The target is a SnoaL-like domain-containing protein from Micrococcaceae: MTEPTPSQKFHAIITAIATGELEALDSLVRYDIVDHNLIPAQGDGRPGLKYWAKSLRQAIPDLTGTVQDTVAEANKVAGRVQWAGTHSGDYMGVAATDAWIEFESFYILHFSDGLAVEWWDGTDTRQALRQAGATLTLPSPDREGSRW

The starting binder is this miniprotein: MKRFRIIYERQKGILKLPDGDEIEVEVLEVLAVEVDSDTGKIEVKKFYQLSPETLRELKKKKR

Co-folded model of the target and the binder:
């Protein structure tokens, strides 16, 4: 039996979050994983990640998560996930609207001894909030005439 | 070889809630950057999320 690849583990992690079968994280994520983007009341480590996952499903009980793409090298994986569901609970401070929302997240995971030990999260919550009827307006950027 | 980074920059913003209320918030501008060192190609996806501090403040108001 071969050990699952980082991409396969990424898929398993996303599946556990989407389905709420969070005990699966015990064999995928190290207890003291560093989450670089803690949300409120999440707490540290694997328990904090599980709390975040529970909170997401409370906001979106019919949550689905589809891994769109992964790129892996050695003990690292970057992945793009499409989340979708009905805004049926508090999400990011916005009370339920029953709107259908779809949004994308990018994650970077680092593995050590077969377990995820670091986690980065970039989620397009502006797009999700807009679909829920909340509009995030930014100040005018001072980037006129400059380009990367 | 491909390398990925997520870069966060803080910005101020206004969140208009569905009921019409407007709240000053702090956002993270998120840059998800992929660099292919073999070709030199750089791809950047940019999006926004509320900062952790803003989320804590919103959570307190719900109590």
């Amino acid at each position: 039996m071969t050990e699952p690849t980082p991409s396969q583990k990424f898929h398993a992690i996303i599946t556990a979050i989407a389905t709420g079968e969070l005990e699966a994280l015990d064999s995928l994520v190290r207890y003291d994983i560093v989450d670089h983007n803690l949300i409120p009341a999440q707490g540290d480590g694997r328990p904090g990640l599980k709390y975040w996952a529970k909170s997401l499903r409370q906001a979106i009980p019919d949550l689905t998560g589809t891994v769109q793409d992964t790129v892996a090298e050695a003990n690292k994986v970057a992945g793009r996930v499409q989340w979708a569901g009905t805004h049926s609970g508090d999400y990011m401070g916005v009370a339920a609207t029953d709107a259908w929302i779809e949004f994308e997240s990018f994650y970077i995971l680092h593995f050590s001894d077969g377990l995820a030990v670091e986690w980065w999260d970039g989620t397009d919550t502006r797009q999700a909030l807009r679909q829920a009827g909340a509009t995030l307006t930014l100040p005018s950027p001072d980037r006129e005439g400059s380009r990367w | 070889m491909k390398r990925f980074r997520i870069i966060y920059e803080r910005q101020k913003g206004i969140l208009k809630l569905p009921d019409g209320d407007e709240i000053e918030v702090e956002v993270l501008e998120v840059l998800a950057v992929e660099v292919d060192s073999d070709t030199g190609k750089i791809e950047v996806k940019k999006f926004y999320q509320l900062s952790p501090e803003t989320l804590r403040e919103l959570k307190k108001k719900k109590r």

The binder has three strands and a helix. Its first strand lies over a sheet of the target bearing V71, A78, F106, I108 and W120, then pairs with the target's backbone at T135 and T137. Its third strand runs past target residues E104 and G122 to R126, and its helix rests near the target's M92 and G93.

The structures are models, and every effect on binding comes from a calculation rather than a measurement. Substitutions are always in the binder, and each mutant is compared with the parent sequence, the best design up to that point.

## Mutant 1: position 56

We begin with R to K at position 56, in the helix, and the predicted stability of the complex is essentially unchanged. The arginine only grazes the target's P40 and the lysine makes no lasting contact, so little seems to be at stake. We keep the parent sequence.

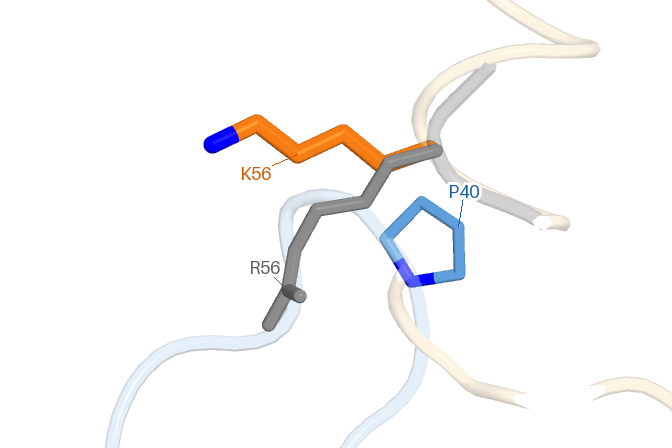
R to K at position 56 near P40, with the old side chain gray, the new one orange and target residues blue. These views use one predicted model apiece and draw its polar contacts as dashes; the text goes by what most predictions agree on, which may be fewer bonds.

## Mutant 2: positions 1 and 18

Next come M to K at position 1 and P to F at position 18, which together are predicted to destabilize the complex. These loop residues originally touch the target, M1 at E73 and P18 at V94, G133 and A134. The mutant cannot be placed reliably, so its contacts offer no explanation.

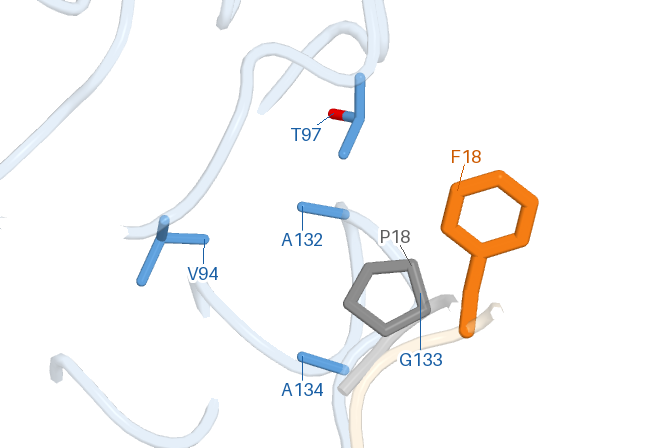
P to F at position 18, with target residues V94, G133 and A134.

## Mutant 3: position 34

E to I at position 34, in the second strand, is predicted to stabilize the complex. The glutamate hardly reaches the target's V71, whereas isoleucine packs against both V71 and F106. A greasy side chain presumably suits this nonpolar patch better than a charge does. This becomes the parent sequence.

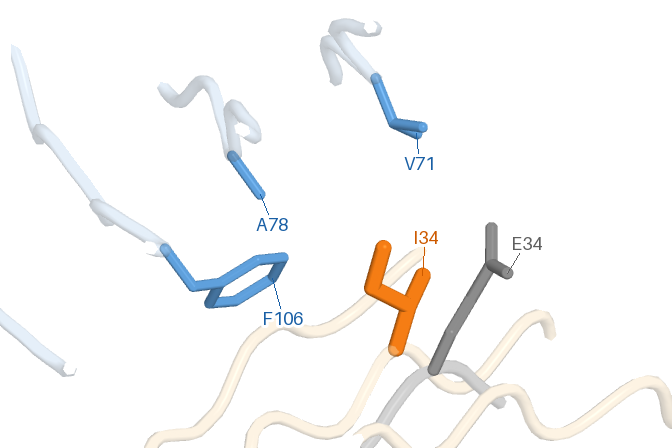
E to I at position 34, with target residues V71, A78 and F106.

## Mutant 4: positions 8, 18 and 62

Here we have Y to R at position 8, P to S at position 18 and K to N at position 62. The combination is predicted to destabilize the complex. R8 loses the tyrosine's packing on target N37 and its hydrogen bond to the D121 backbone. S18 leaves target V94 and A134, and N62 gives up a salt bridge to target D90. New hydrogen bonds to the target backbone at G133 and G93 apparently do not compensate.

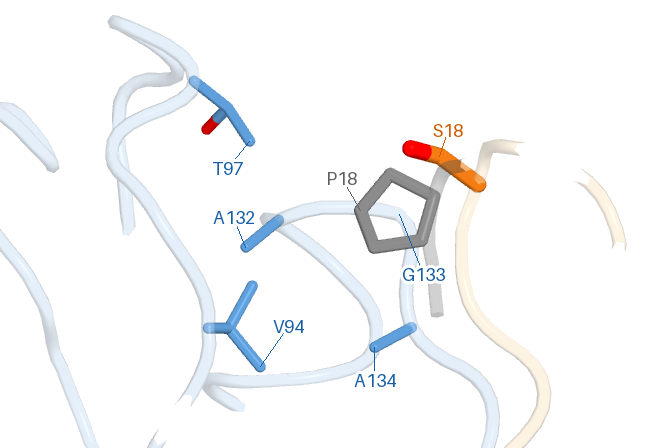
P to S at position 18, with target residues V94, G133 and A134.

## Mutant 5: position 17

With L to F at position 17, predicted stability holds level. The ring settles against the target's G93 and V94, but the binder's L15 loses its packing on A134 and L136. Gain and loss may cancel, and the parent sequence stays.

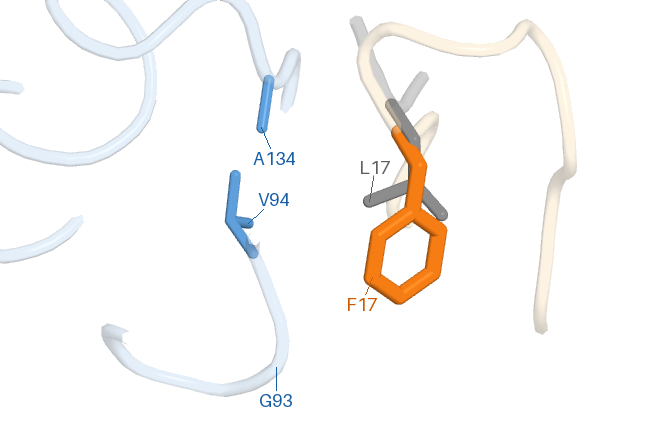
L to F at position 17, with target residues G93, V94 and A134.

## Mutant 6: positions 6, 52 and 56

This mutant combines I to M at position 6, P to Y at position 52 and R to K at position 56, and is predicted to stabilize the complex. M6 keeps the isoleucine's contacts on the target sheet and adds G122. Y52 covers the target's L38, I39 and P40, a nonpolar loop the proline only brushed. K56 touches P40, as the arginine did. The added packing is a plausible cause, though no substitution is isolated. All three enter the parent sequence.

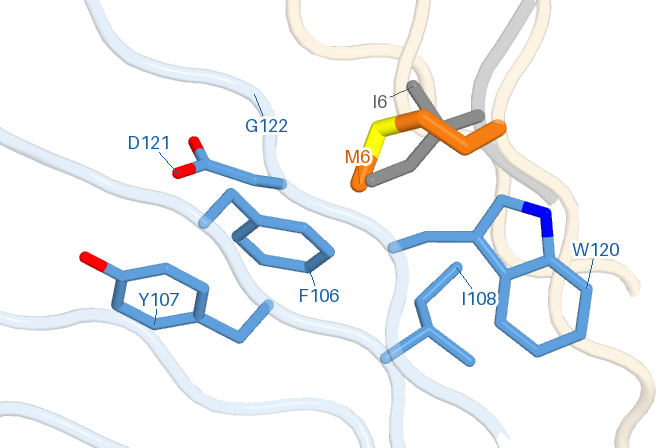
I to M at position 6, with target residues F106, I108, W120 and G122.

## Mutant 7: position 2

K to Y at position 2 makes no appreciable difference to predicted stability. Both residues lie against the target's V71 and E73, and both hydrogen-bond to E73 through their backbone, which needs no particular side chain. The lysine stays.

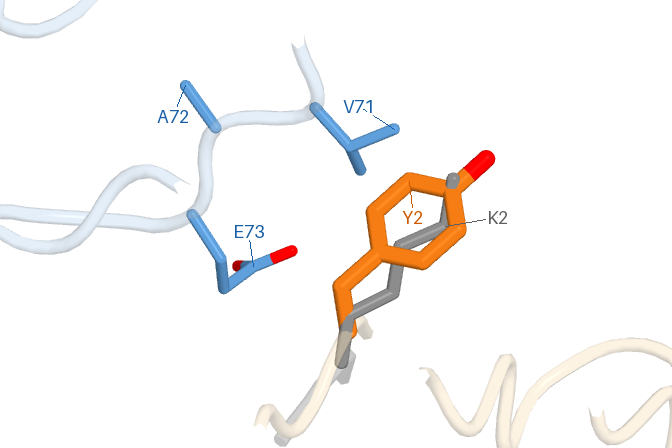
K to Y at position 2, with target residues V71, A72 and E73.

## Mutant 8: positions 4, 8 and 34

Now take F to L at position 4, Y to S at position 8 and I to Y at position 34. These are predicted to destabilize the complex severely. F4 spans the target sheet from V71 to I108, while leucine lets go of V71 to E73, K76 and V77. S8 has no stable partner, and Y34 loses target V71. Much packing disappears, but we cannot apportion the blame.

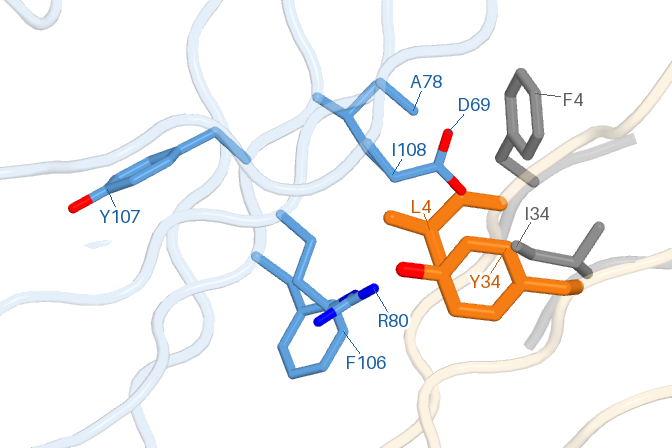
F to L at position 4 and I to Y at position 34, with the old binder overlaid on the new pose, near target residues A78, F106 and I108.

## Mutant 9: position 4

On its own, F to W at position 4 is predicted to destabilize the complex greatly. Tryptophan retains the phenylalanine's target neighbors except V77, so the contacts hardly explain the size of the effect. Perhaps the site fits phenylalanine closely and accommodates a bulkier ring poorly.

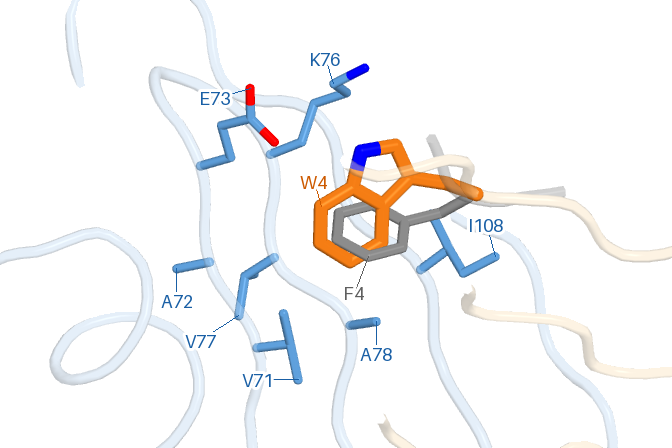
F to W at position 4, with target residues V71, V77, A78 and I108.

## Mutant 10: positions 2 and 48

Pairing K to Y at position 2 with Y to H at position 48 is predicted to destabilize the complex. H48 still touches the target's R126 and L138, but loses the backbone hydrogen bonds to T125 and R126. The binder's Y52 also slips off I39 and P40. Since the substitution at position 2 is neutral alone, suspicion falls on the histidine.

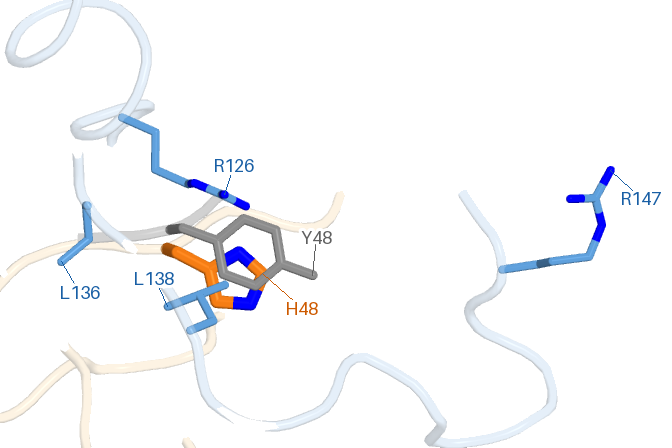
Y to H at position 48, with target residues R126, L136 and L138.

## Mutant 11: positions 9 and 48

For E to D at position 9 with Y to L at position 48, the prediction is a destabilized complex. Neither acid engages the target, and L48 preserves the backbone bonds and the packing on target R126 and L138. The contacts leave this unexplained, though tyrosine's flat ring may fit that surface better.

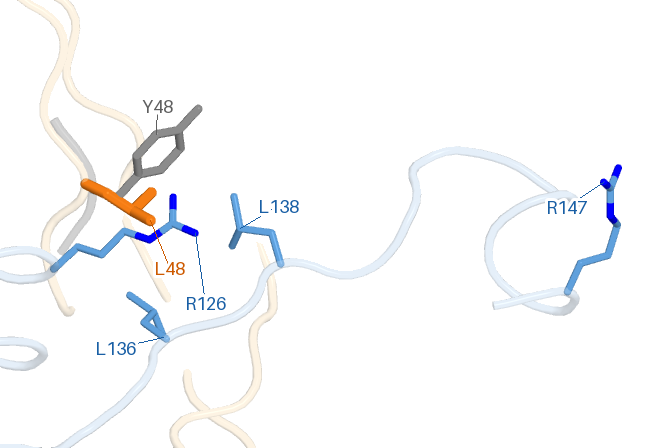
Y to L at position 48, with target residues R126, L136 and L138.

## Mutant 12: position 13

G to A at position 13 is predicted to be about neutral. Alanine, with its added methyl group, meets the target's L136 and L138, while the binder's V27 loses L138. One contact seems to replace another, and we keep glycine.

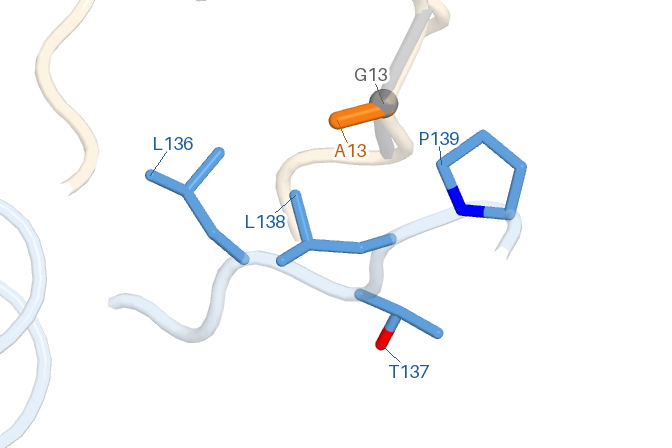
G to A at position 13, with target residues L136 to P139.

## Mutant 13: position 28

Predicted stability scarcely moves with L to I at position 28. Leucine only skims the target's N37 and isoleucine has no steady partner, suggesting a peripheral position. The parent sequence stands.

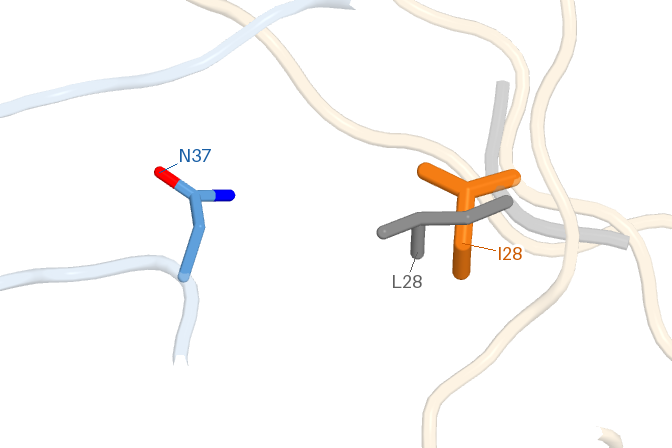
L to I at position 28, with target residue N37.

## Mutant 14: positions 2, 4 and 48

Together, K to N at position 2, F to V at position 4 and Y to W at position 48 are predicted to destabilize the complex sharply. N2 loses target V71, and the small V4 reaches only A78 and I108. W48 keeps the tyrosine's partners, but the salt bridge from binder K45 to target E104 breaks. Lost coverage at position 4 is a likely contributor, although it is not isolated here.

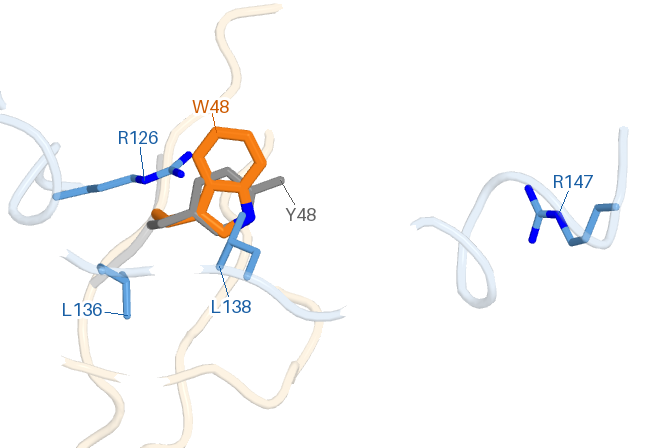
Y to W at position 48, with target residues R126, L136 and L138.

## Mutant 15: positions 2, 11 and 27

We turn to K to W at position 2, Q to W at position 11 and V to Y at position 27, jointly predicted to destabilize the complex. W11 reaches the target's R147 and Y27 adds P139. However, W2 loses packing on target E73, binder L50 leaves L136, and the K45 salt bridge to E104 is lost. The added bulk may disturb the existing fit.

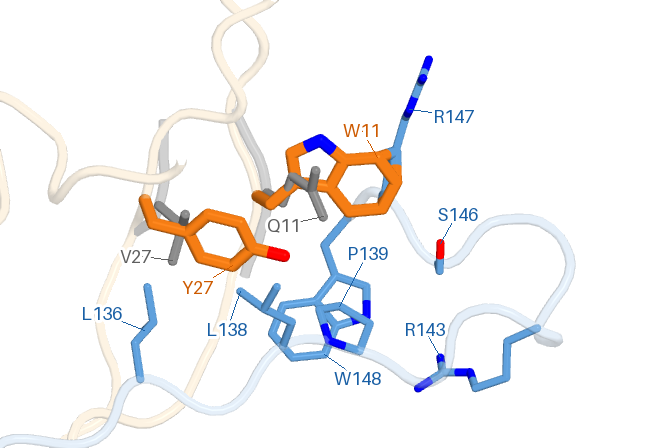
V to Y at position 27 and Q to W at position 11, with target residues L136, L138, P139 and R147.

## Mutant 16: position 6

M to L at position 6 leaves the complex about as stable in the prediction. Leucine misses the target's G122 but still covers F106, I108, W120 and D121. Either hydrophobic side chain appears adequate, and methionine stays.

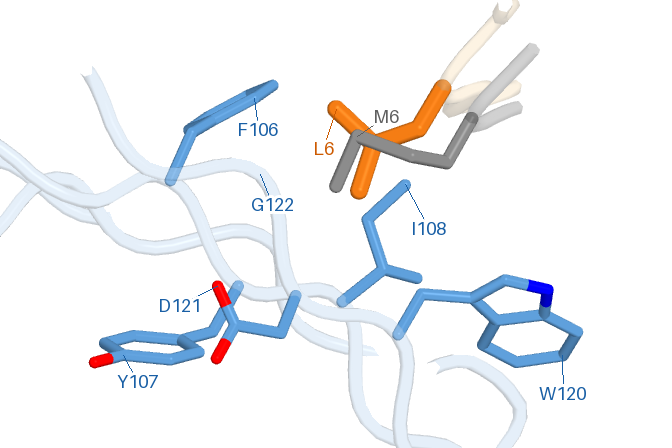
M to L at position 6, with target residues F106, I108, W120 and G122.

## Mutant 17: positions 1 and 47

M to G at position 1 and F to Y at position 47 are together predicted to stabilize the complex. G1 largely gives up contact with target E73. Y47 retains the ring's packing on the target's F106 and G122 to D124, and adds a hydrogen bond to E104. Offering a hydroxyl to that carboxylate could explain the gain, though neither substitution is tested alone. Both join the parent sequence.

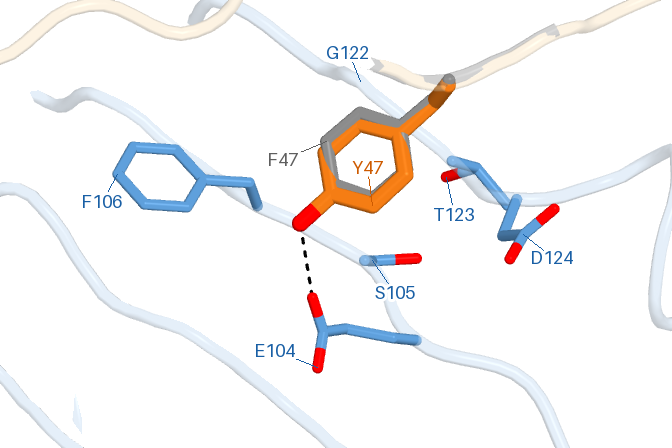
F to Y at position 47, with target residues E104, F106 and G122 to D124.

## Mutant 18: position 47

Y to D at position 47 is predicted to destabilize the complex. Aspartate loses the hydrogen bond to target E104 and the packing on F106 and G122, and sits close to the target's negative D124. Lost packing and charge repulsion probably both count. The tyrosine stays.

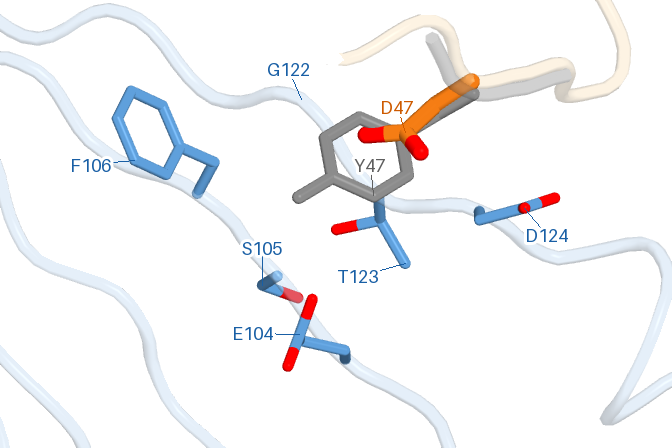
Y to D at position 47, with target residues E104, F106 and D124.

## What the predictions favor

The best design is mutant 17: GKRFRMIYERQKGILKLPDGDEIEVEVLEVLAVIVDSDTGKIEVKKYYQLSYETLKELKKKKR

It carries G1, M6, I34, Y47, Y52 and K56, and is predicted to form a much more stable complex than the starting binder, with a confidently modelled interface.

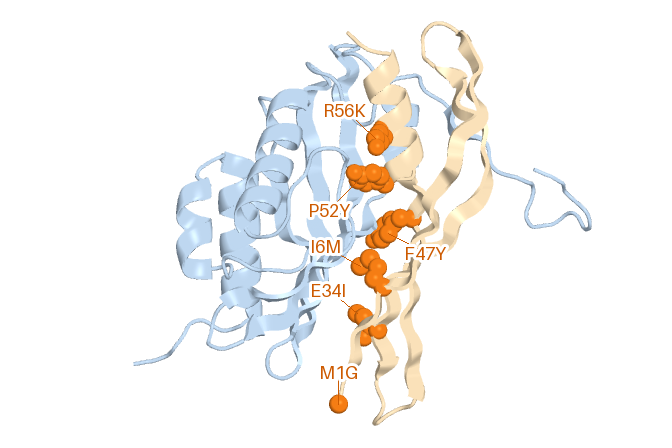
The final complex, with the target pale blue, the binder pale orange and side chains that differ from the start as orange spheres.

Against the target's nonpolar sheet, the predictions favor phenylalanine at binder position 4, methionine or leucine at 6, and isoleucine over glutamate at 34. Position 47 does best with an aromatic ring, and tyrosine there also reaches target E104. The best design has tyrosines at 8, beside target N37 and W120, at 48, against R126 and L138, and at 52, over L38 to P40, though the evidence for these comes from combined substitutions. It also keeps backbone pairing from binder positions 14, 16 and 48, and salt bridges from K45 to target E104 and from K62 to D90.

The predictions argue against a larger ring at position 4, probably against smaller residues there or replacements for Y48, and against an acid facing the target's D124. Extra contacts at positions 13 and 17 bring no predicted benefit when neighboring residues lose theirs.